The binder covers a stretch of β-strands and adjoining loops on its target, a DUF3575 domain-containing protein. It is a 94-residue minibinder whose two strands pair with target strands while its helices meet the surrounding surface.

Target sequence: MSKKYFLLIASLLLFTGVQAQEEAVVTVAKSQFKINVLLPGFVYEHAFSDKNTLYSELTSGFGYRSSDFNNESTFYFMPFIQEQFRHYYNLEKRAAKGKKTAFNSGNFMAVTAIYNFQSISTNKNFGEYVPSLTIAPVWGLQRTYRRKFNLNLNFGAGVNFDRYNTDLSIVANFSLGWVIGK

Starting binder: PSEEKIKKYKEILKYAEEVFEELFQGKITKKRLKEIREKMVEIIEKYGIVLEEGPAHIFLGANFTASESKIEQMILLDIVDFLIYVFKKKLEES

Structure prediction before any mutation:
Amino acid sequence: MSKKYFLLIASLLLFTGVQAQEEAVVTVAKSQFKINVLLPGFVYEHAFSDKNTLYSELTSGFGYRSSDFNNESTFYFMPFIQEQFRHYYNLEKRAAKGKKTAFNSGNFMAVTAIYNFQSISTNKNFGEYVPSLTIAPVWGLQRTYRRKFNLNLNFGAGVNFDRYNTDLSIVANFSLGWVIGK
Amino acid sequence: PSEEKIKKYKEILKYAEEVFEELFQGKITKKRLKEIREKMVEIIEKYGIVLEEGPAHIFLGANFTASESKIEQMILLDIVDFLIYVFKKKLEES
């Protein structure tokens, strides 16, 4: 067998290896559901391409204000819904380094829309958190650990709209929870 | 003299209580927040008021948004809360 055919065969084998590696392309999960803790919340994340998802979250904040000057204490919940259009940009890099990518474990850029509902409080007149919409670009990361424990962290700045004002706003999200299902 | 001073204290207290309700309800524009801030600064300077530690705030949540007007509204609410206390004390001491 001549050296020419050996080099040709070796080149074809290398090309085949490249395609096999390409077929192992890392993608986001088609769908996943999460339950958050610390404050209860529900998350559903749906893929609309290999690395792009819609992240939907329904949860609430908890607040407390206490004034010794007026002998006033107010407890309140701030319910919100959040939609993020995420692009995970480092899944293949993470896989190449032997890092976990399952359950959308990666870093992302996103545009988020956060709708804050009217706060619910122990004082009927407390309206400090009127309904508002925030639209912001964010950067973030998501990690899933043993027993499907999930951490999500993202930050950005954008614009907040309510009935009374339009403002610049900062956005910070973090959540801890568990991916539910298979 | 002291009657005129008492009348002025009552006027300020009435204004502060009205503004407190306005801020507490949270239905307020940036323009109105600016008006309130400027008036509060005027009162603080005129009467030499030293601000104390304000009301306690605790927030726990998966999401935090901090808009400029909502931060200012919260700060002004706490200042007005203190001013109500100060002027009630001034009237009691009169």

All structures and changes in binding described here are computed predictions, and none has been checked by experiment. Each mutant is compared with the parent sequence, the best design up to that point. Residues belong to the binder unless marked as the target's.

What do A62→G and E68→P do together? The mutant is predicted to bind more tightly and becomes the parent sequence. Loop residue G62 keeps its backbone hydrogen bond to target F174 and adds one to target N173. In helix 3, P68 gives up a backbone bond to target L168 but packs against target D167, plausibly relieving repulsion between that aspartate and the old glutamate.

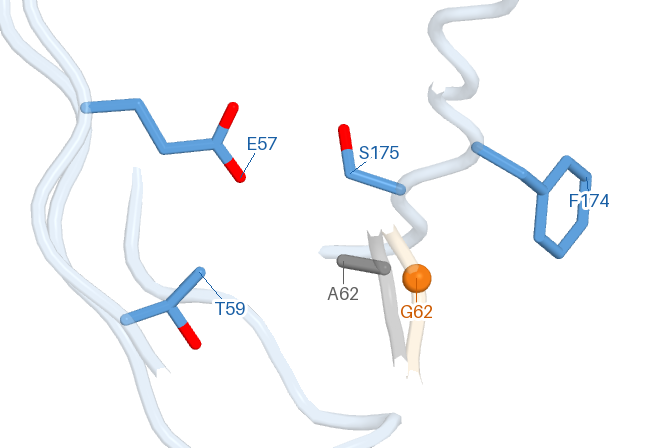
A62→G is shown beside target T59, F174 and S175, with the old side chain gray, the new one orange and target residues blue. Dashes in these pictures mark polar contacts in a single prediction; the text counts only contacts that most of the models share.

How does the binder respond to N63→D and F64→L in strand 2? It is predicted to bind much more weakly, with no reliable pose. N63 had packed against target F80 and N173, while F64 bonded to target A172 through its backbone. Burying a charge at 63 may be costly, but this is conjecture.

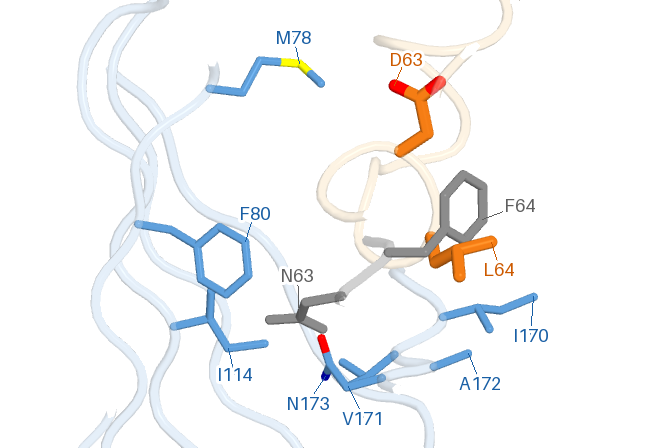
N63→D and F64→L appear with target F80, I114, A172 and N173.

What follows from P68→V and D78→A in helix 3? Much weaker binding is predicted, and the binder cannot be placed with confidence. Proline had rested against target D167, and alanine cannot reproduce the salt bridge from D78 to target R65. Either change could be responsible.

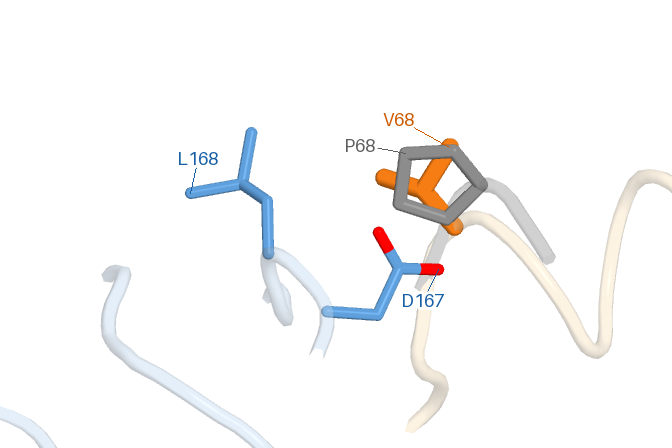
P68→V is drawn beside target D167 and L168.

What happens with P55→V and A56→H in strand 1? This mutant is predicted to bind more tightly, and both mutations are carried forward. Valine preserves the packing against target R65, S67 and F69, while histidine adds a hydrogen bond to target D68. Neighbouring G54 gains a backbone bond to target D68, suggesting that the strand pairing extends.

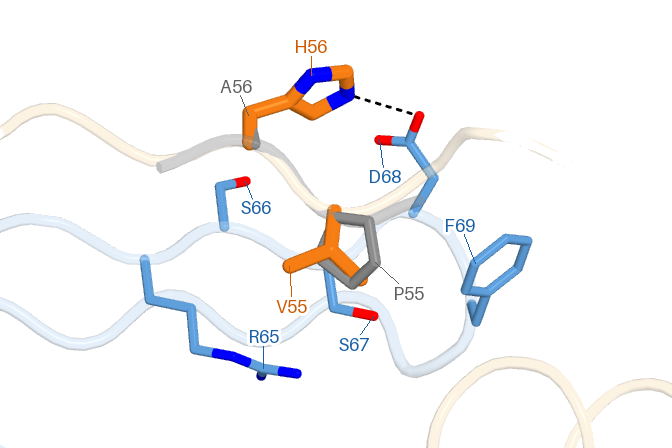
P55→V and A56→H lie alongside target R65 through F69.

How do K30→T in helix 2 and D81→S in helix 3 fare? The pair is predicted to weaken binding. T30 loses lysine's salt bridge to target D167. S81 offers only a hydrogen bond to target R65, where aspartate made a salt bridge and also reached target S67 and F69. Lost charge pairing is a likely cause.

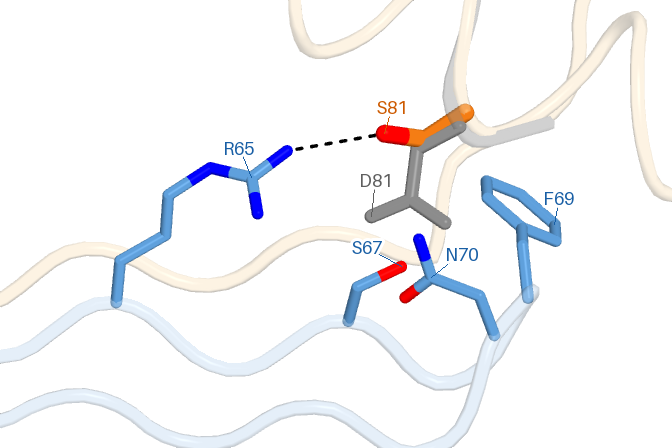
D81→S is shown with target R65, S67, F69 and N70.

What is the effect of F24→K in helix 1 with T65→V in strand 2? The binder is predicted to bind more tightly, making this the new parent sequence. K24 gives up packing against target N123 and N125, stays against target F126 and adds a backbone bond to target E128. Where threonine only grazed the surface, V65 settles against target T134, N160 and V171, which may suit a methyl better than a hydroxyl.

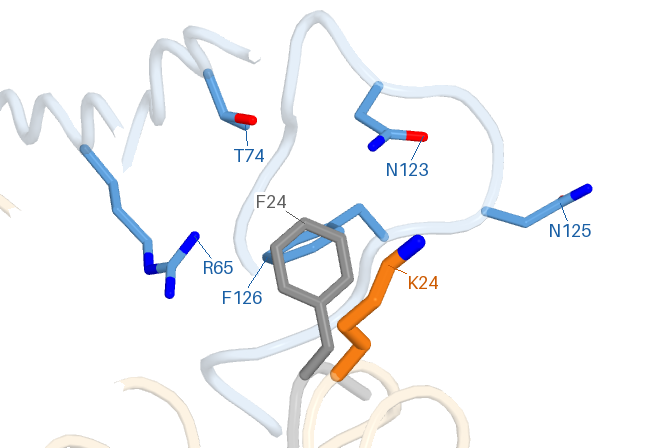
F24→K appears near target N123, N125 and F126.

What about K24→N with V55→S? The mutant is predicted to bind more weakly. N24 gains hydrogen bonds to the backbone of target K124 and F126, but S55 loses valine's packing against target R65, S67 and F69. That loss may outweigh the new polar contacts.

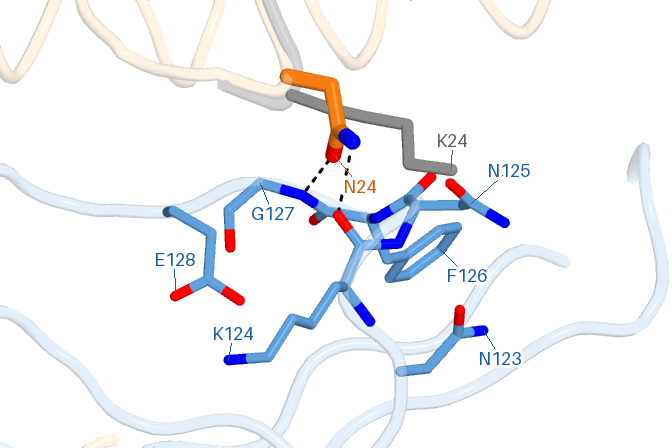
K24→N is drawn against target N123 through E128.

Where do F64→Y and F82→Q leave the binder? Predicted binding is about the same, and the parent sequence stays. Y64 keeps the bond to target A172, which uses only backbone atoms, and Q82 in helix 3 lies against target F69 as phenylalanine did.

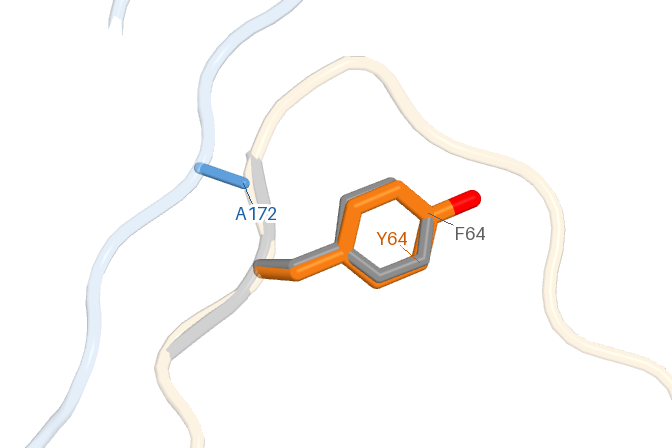
F64→Y is shown next to target A172.

What comes of G62→M with D81→G? Weaker binding is predicted. Methionine adds packing against target L38 and F174, but G81 has no side chain to maintain the salt bridge to target R65 or the hydrogen bonds to target S67 and N70. The added nonpolar contact apparently does not compensate.

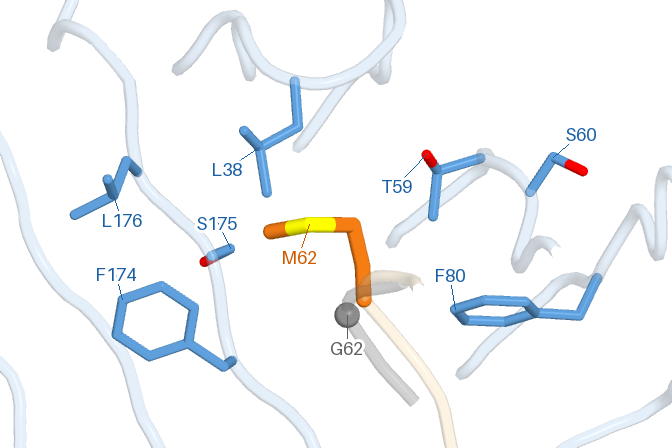
G62→M appears among target L38, F80 and F174.

How does pairing K27→L with D81→K turn out? This mutant is predicted to bind more weakly. Loop residue L27 keeps contact with target Y164 and adds target V130 and R163. K81 abandons aspartate's partners for a salt bridge with target E72, perhaps because target R65 repels its positive charge.

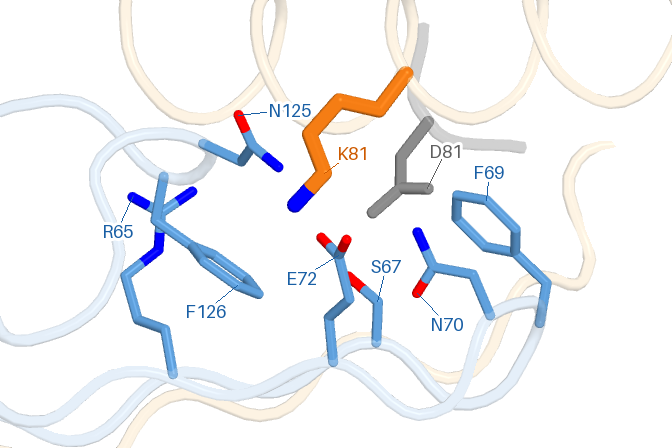
D81→K is drawn with target R65, S67, N70 and E72.

What do V55→H and H56→A do to strand 1's interface? Binding is predicted to be essentially unchanged, and neither mutation is kept. H55 still packs against target S67 and F69 and gains a hydrogen bond to the serine, possibly offsetting the bond to target D68 lost at position 56. D81 also loses its salt bridge to target R65, so that bridge alone seems dispensable here.

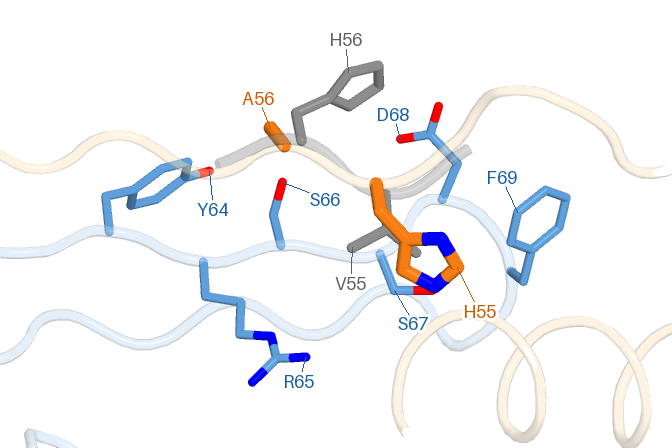
V55→H and H56→A lie beside target Y64 through F69.

What results from E53→Q and D81→F? The binder is predicted to bind more weakly. Loop position 53 only skims target F69 in either form. F81 rests against target S67, N70 and F126 but cannot supply aspartate's charge or hydrogen bonds, making it the likelier cause.

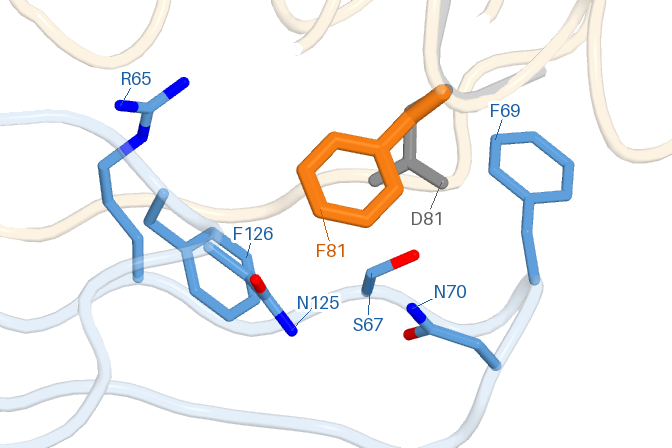
D81→F is shown among target R65, S67, N70 and F126.

How do V65→T and L77→Y affect binding? They are predicted to weaken it. T65 keeps valine's packing against target T134 but not target N160 or V171. In helix 3, Y77 retains leucine's contacts and adds hydrogen bonds to the backbone of target N125 and F126. The result fits a preference for valine at 65, though tyrosine may also contribute.

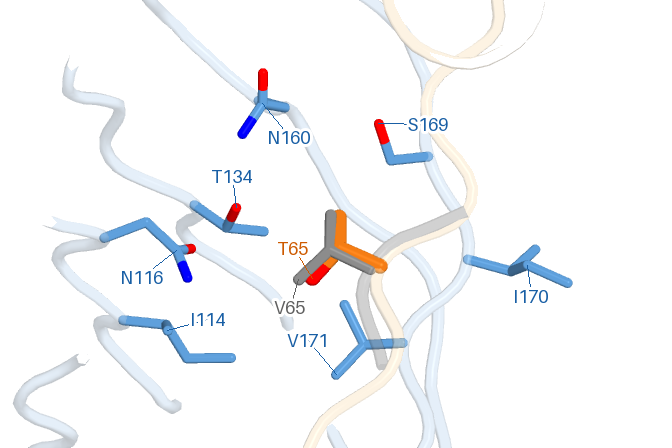
V65→T appears with target T134, N160 and V171.

What happens when the loops receive G54→Y and G62→Y? The mutant is predicted to bind much more weakly. Y54 loses the backbone bond to target D68, although Y62 gains packing against target L38, L39 and F174. These loops may need backbone shapes that glycine adopts most easily.

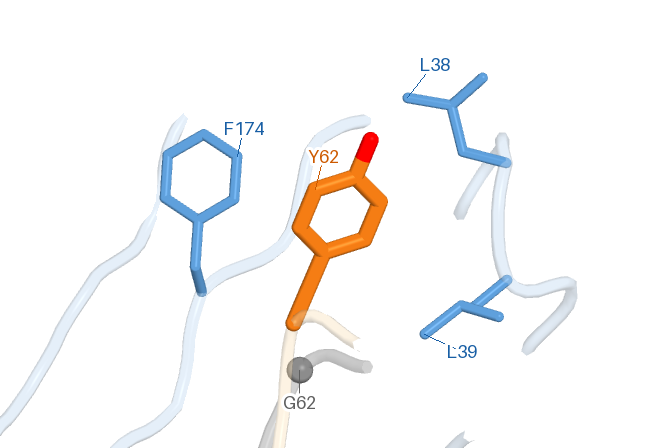
G62→Y is drawn beside target L38, L39 and F174.

And G54→Q with P68→S? Predicted binding is far weaker. Q54 keeps the backbone bond to target D68 and adds contact with target F69, while S68 replaces proline's packing against target D167 with a hydrogen bond. These contacts do not explain so large a drop.

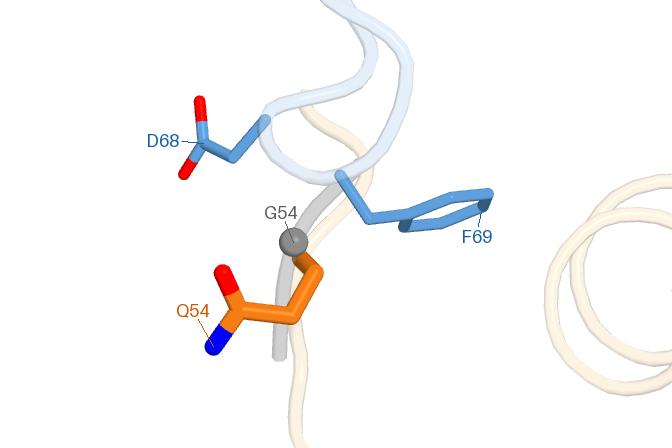
G54→Q is shown with target D68 and F69.

What does I28→W do alongside L77→Y? The combination is predicted to bind more weakly. Loop residue 28 keeps its backbone bond to target N165, and Y77 still meets target R65 and F126. The cost may be indirect, since K24, V65 and S69 lose packing against target F126, N160 and N165, respectively.

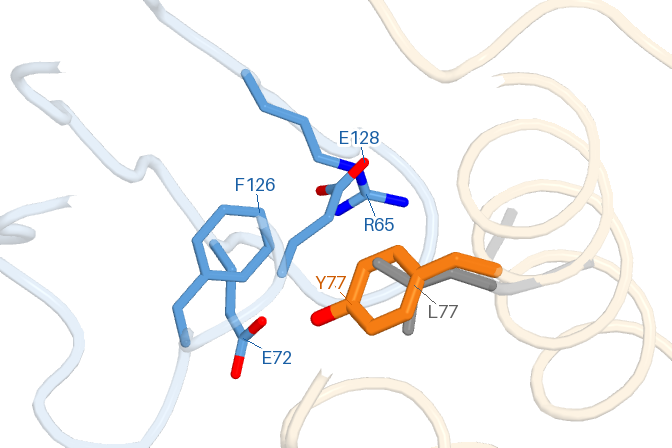
L77→Y appears near target R65, E72, F126 and E128.

The best design overall carries F24→K, P55→V, A56→H, A62→G, T65→V and E68→P. It is predicted to bind much more tightly than the starting binder, with a confidently modelled interface.

Its sequence: PSEEKIKKYKEILKYAEEVFEELKQGKITKKRLKEIREKMVEIIEKYGIVLEEGVHHIFLGGNFVASPSKIEQMILLDIVDFLIYVFKKKLEES

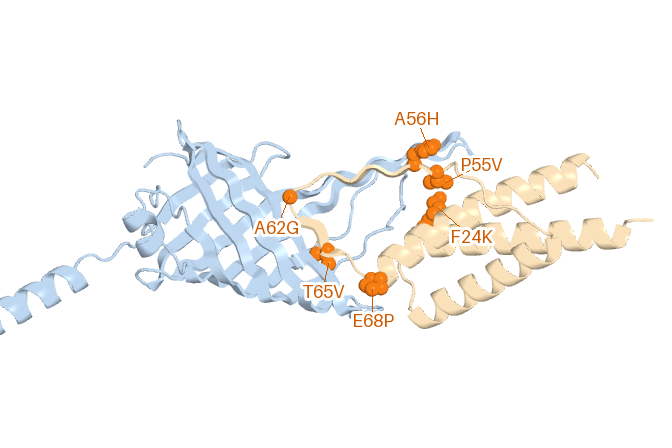
The whole complex shows the target in pale blue and the binder in pale orange, with side chains that differ from the start as orange spheres.

The predictions favor a binder built on backbone pairing: positions 54, 56, 58 and 60 run along target D68, S66, Y64 and F62, and positions 62, 64 and 66 along target F174, A172 and I170. Because the mutations come in pairs, individual side-chain preferences are inferences. The favored pattern has glycine at 54 and 62, a residue at 55 large enough to pack against target S67 and F69, histidine at 56 when 55 is valine, and a compact nonpolar valine at 65. Lysine suits position 24 beside target F126, while tyrosine at 64 and glutamine at 82 appear tolerated.

Around the strands, the predictions favor complementary charge: D78 and D81 facing target R65, and K30 facing target D167, with proline rather than an acid at 68. They argue against replacing D81, enlarging the loop glycines, placing tyrosine at 77, or combining aspartate at 63 with leucine at 64.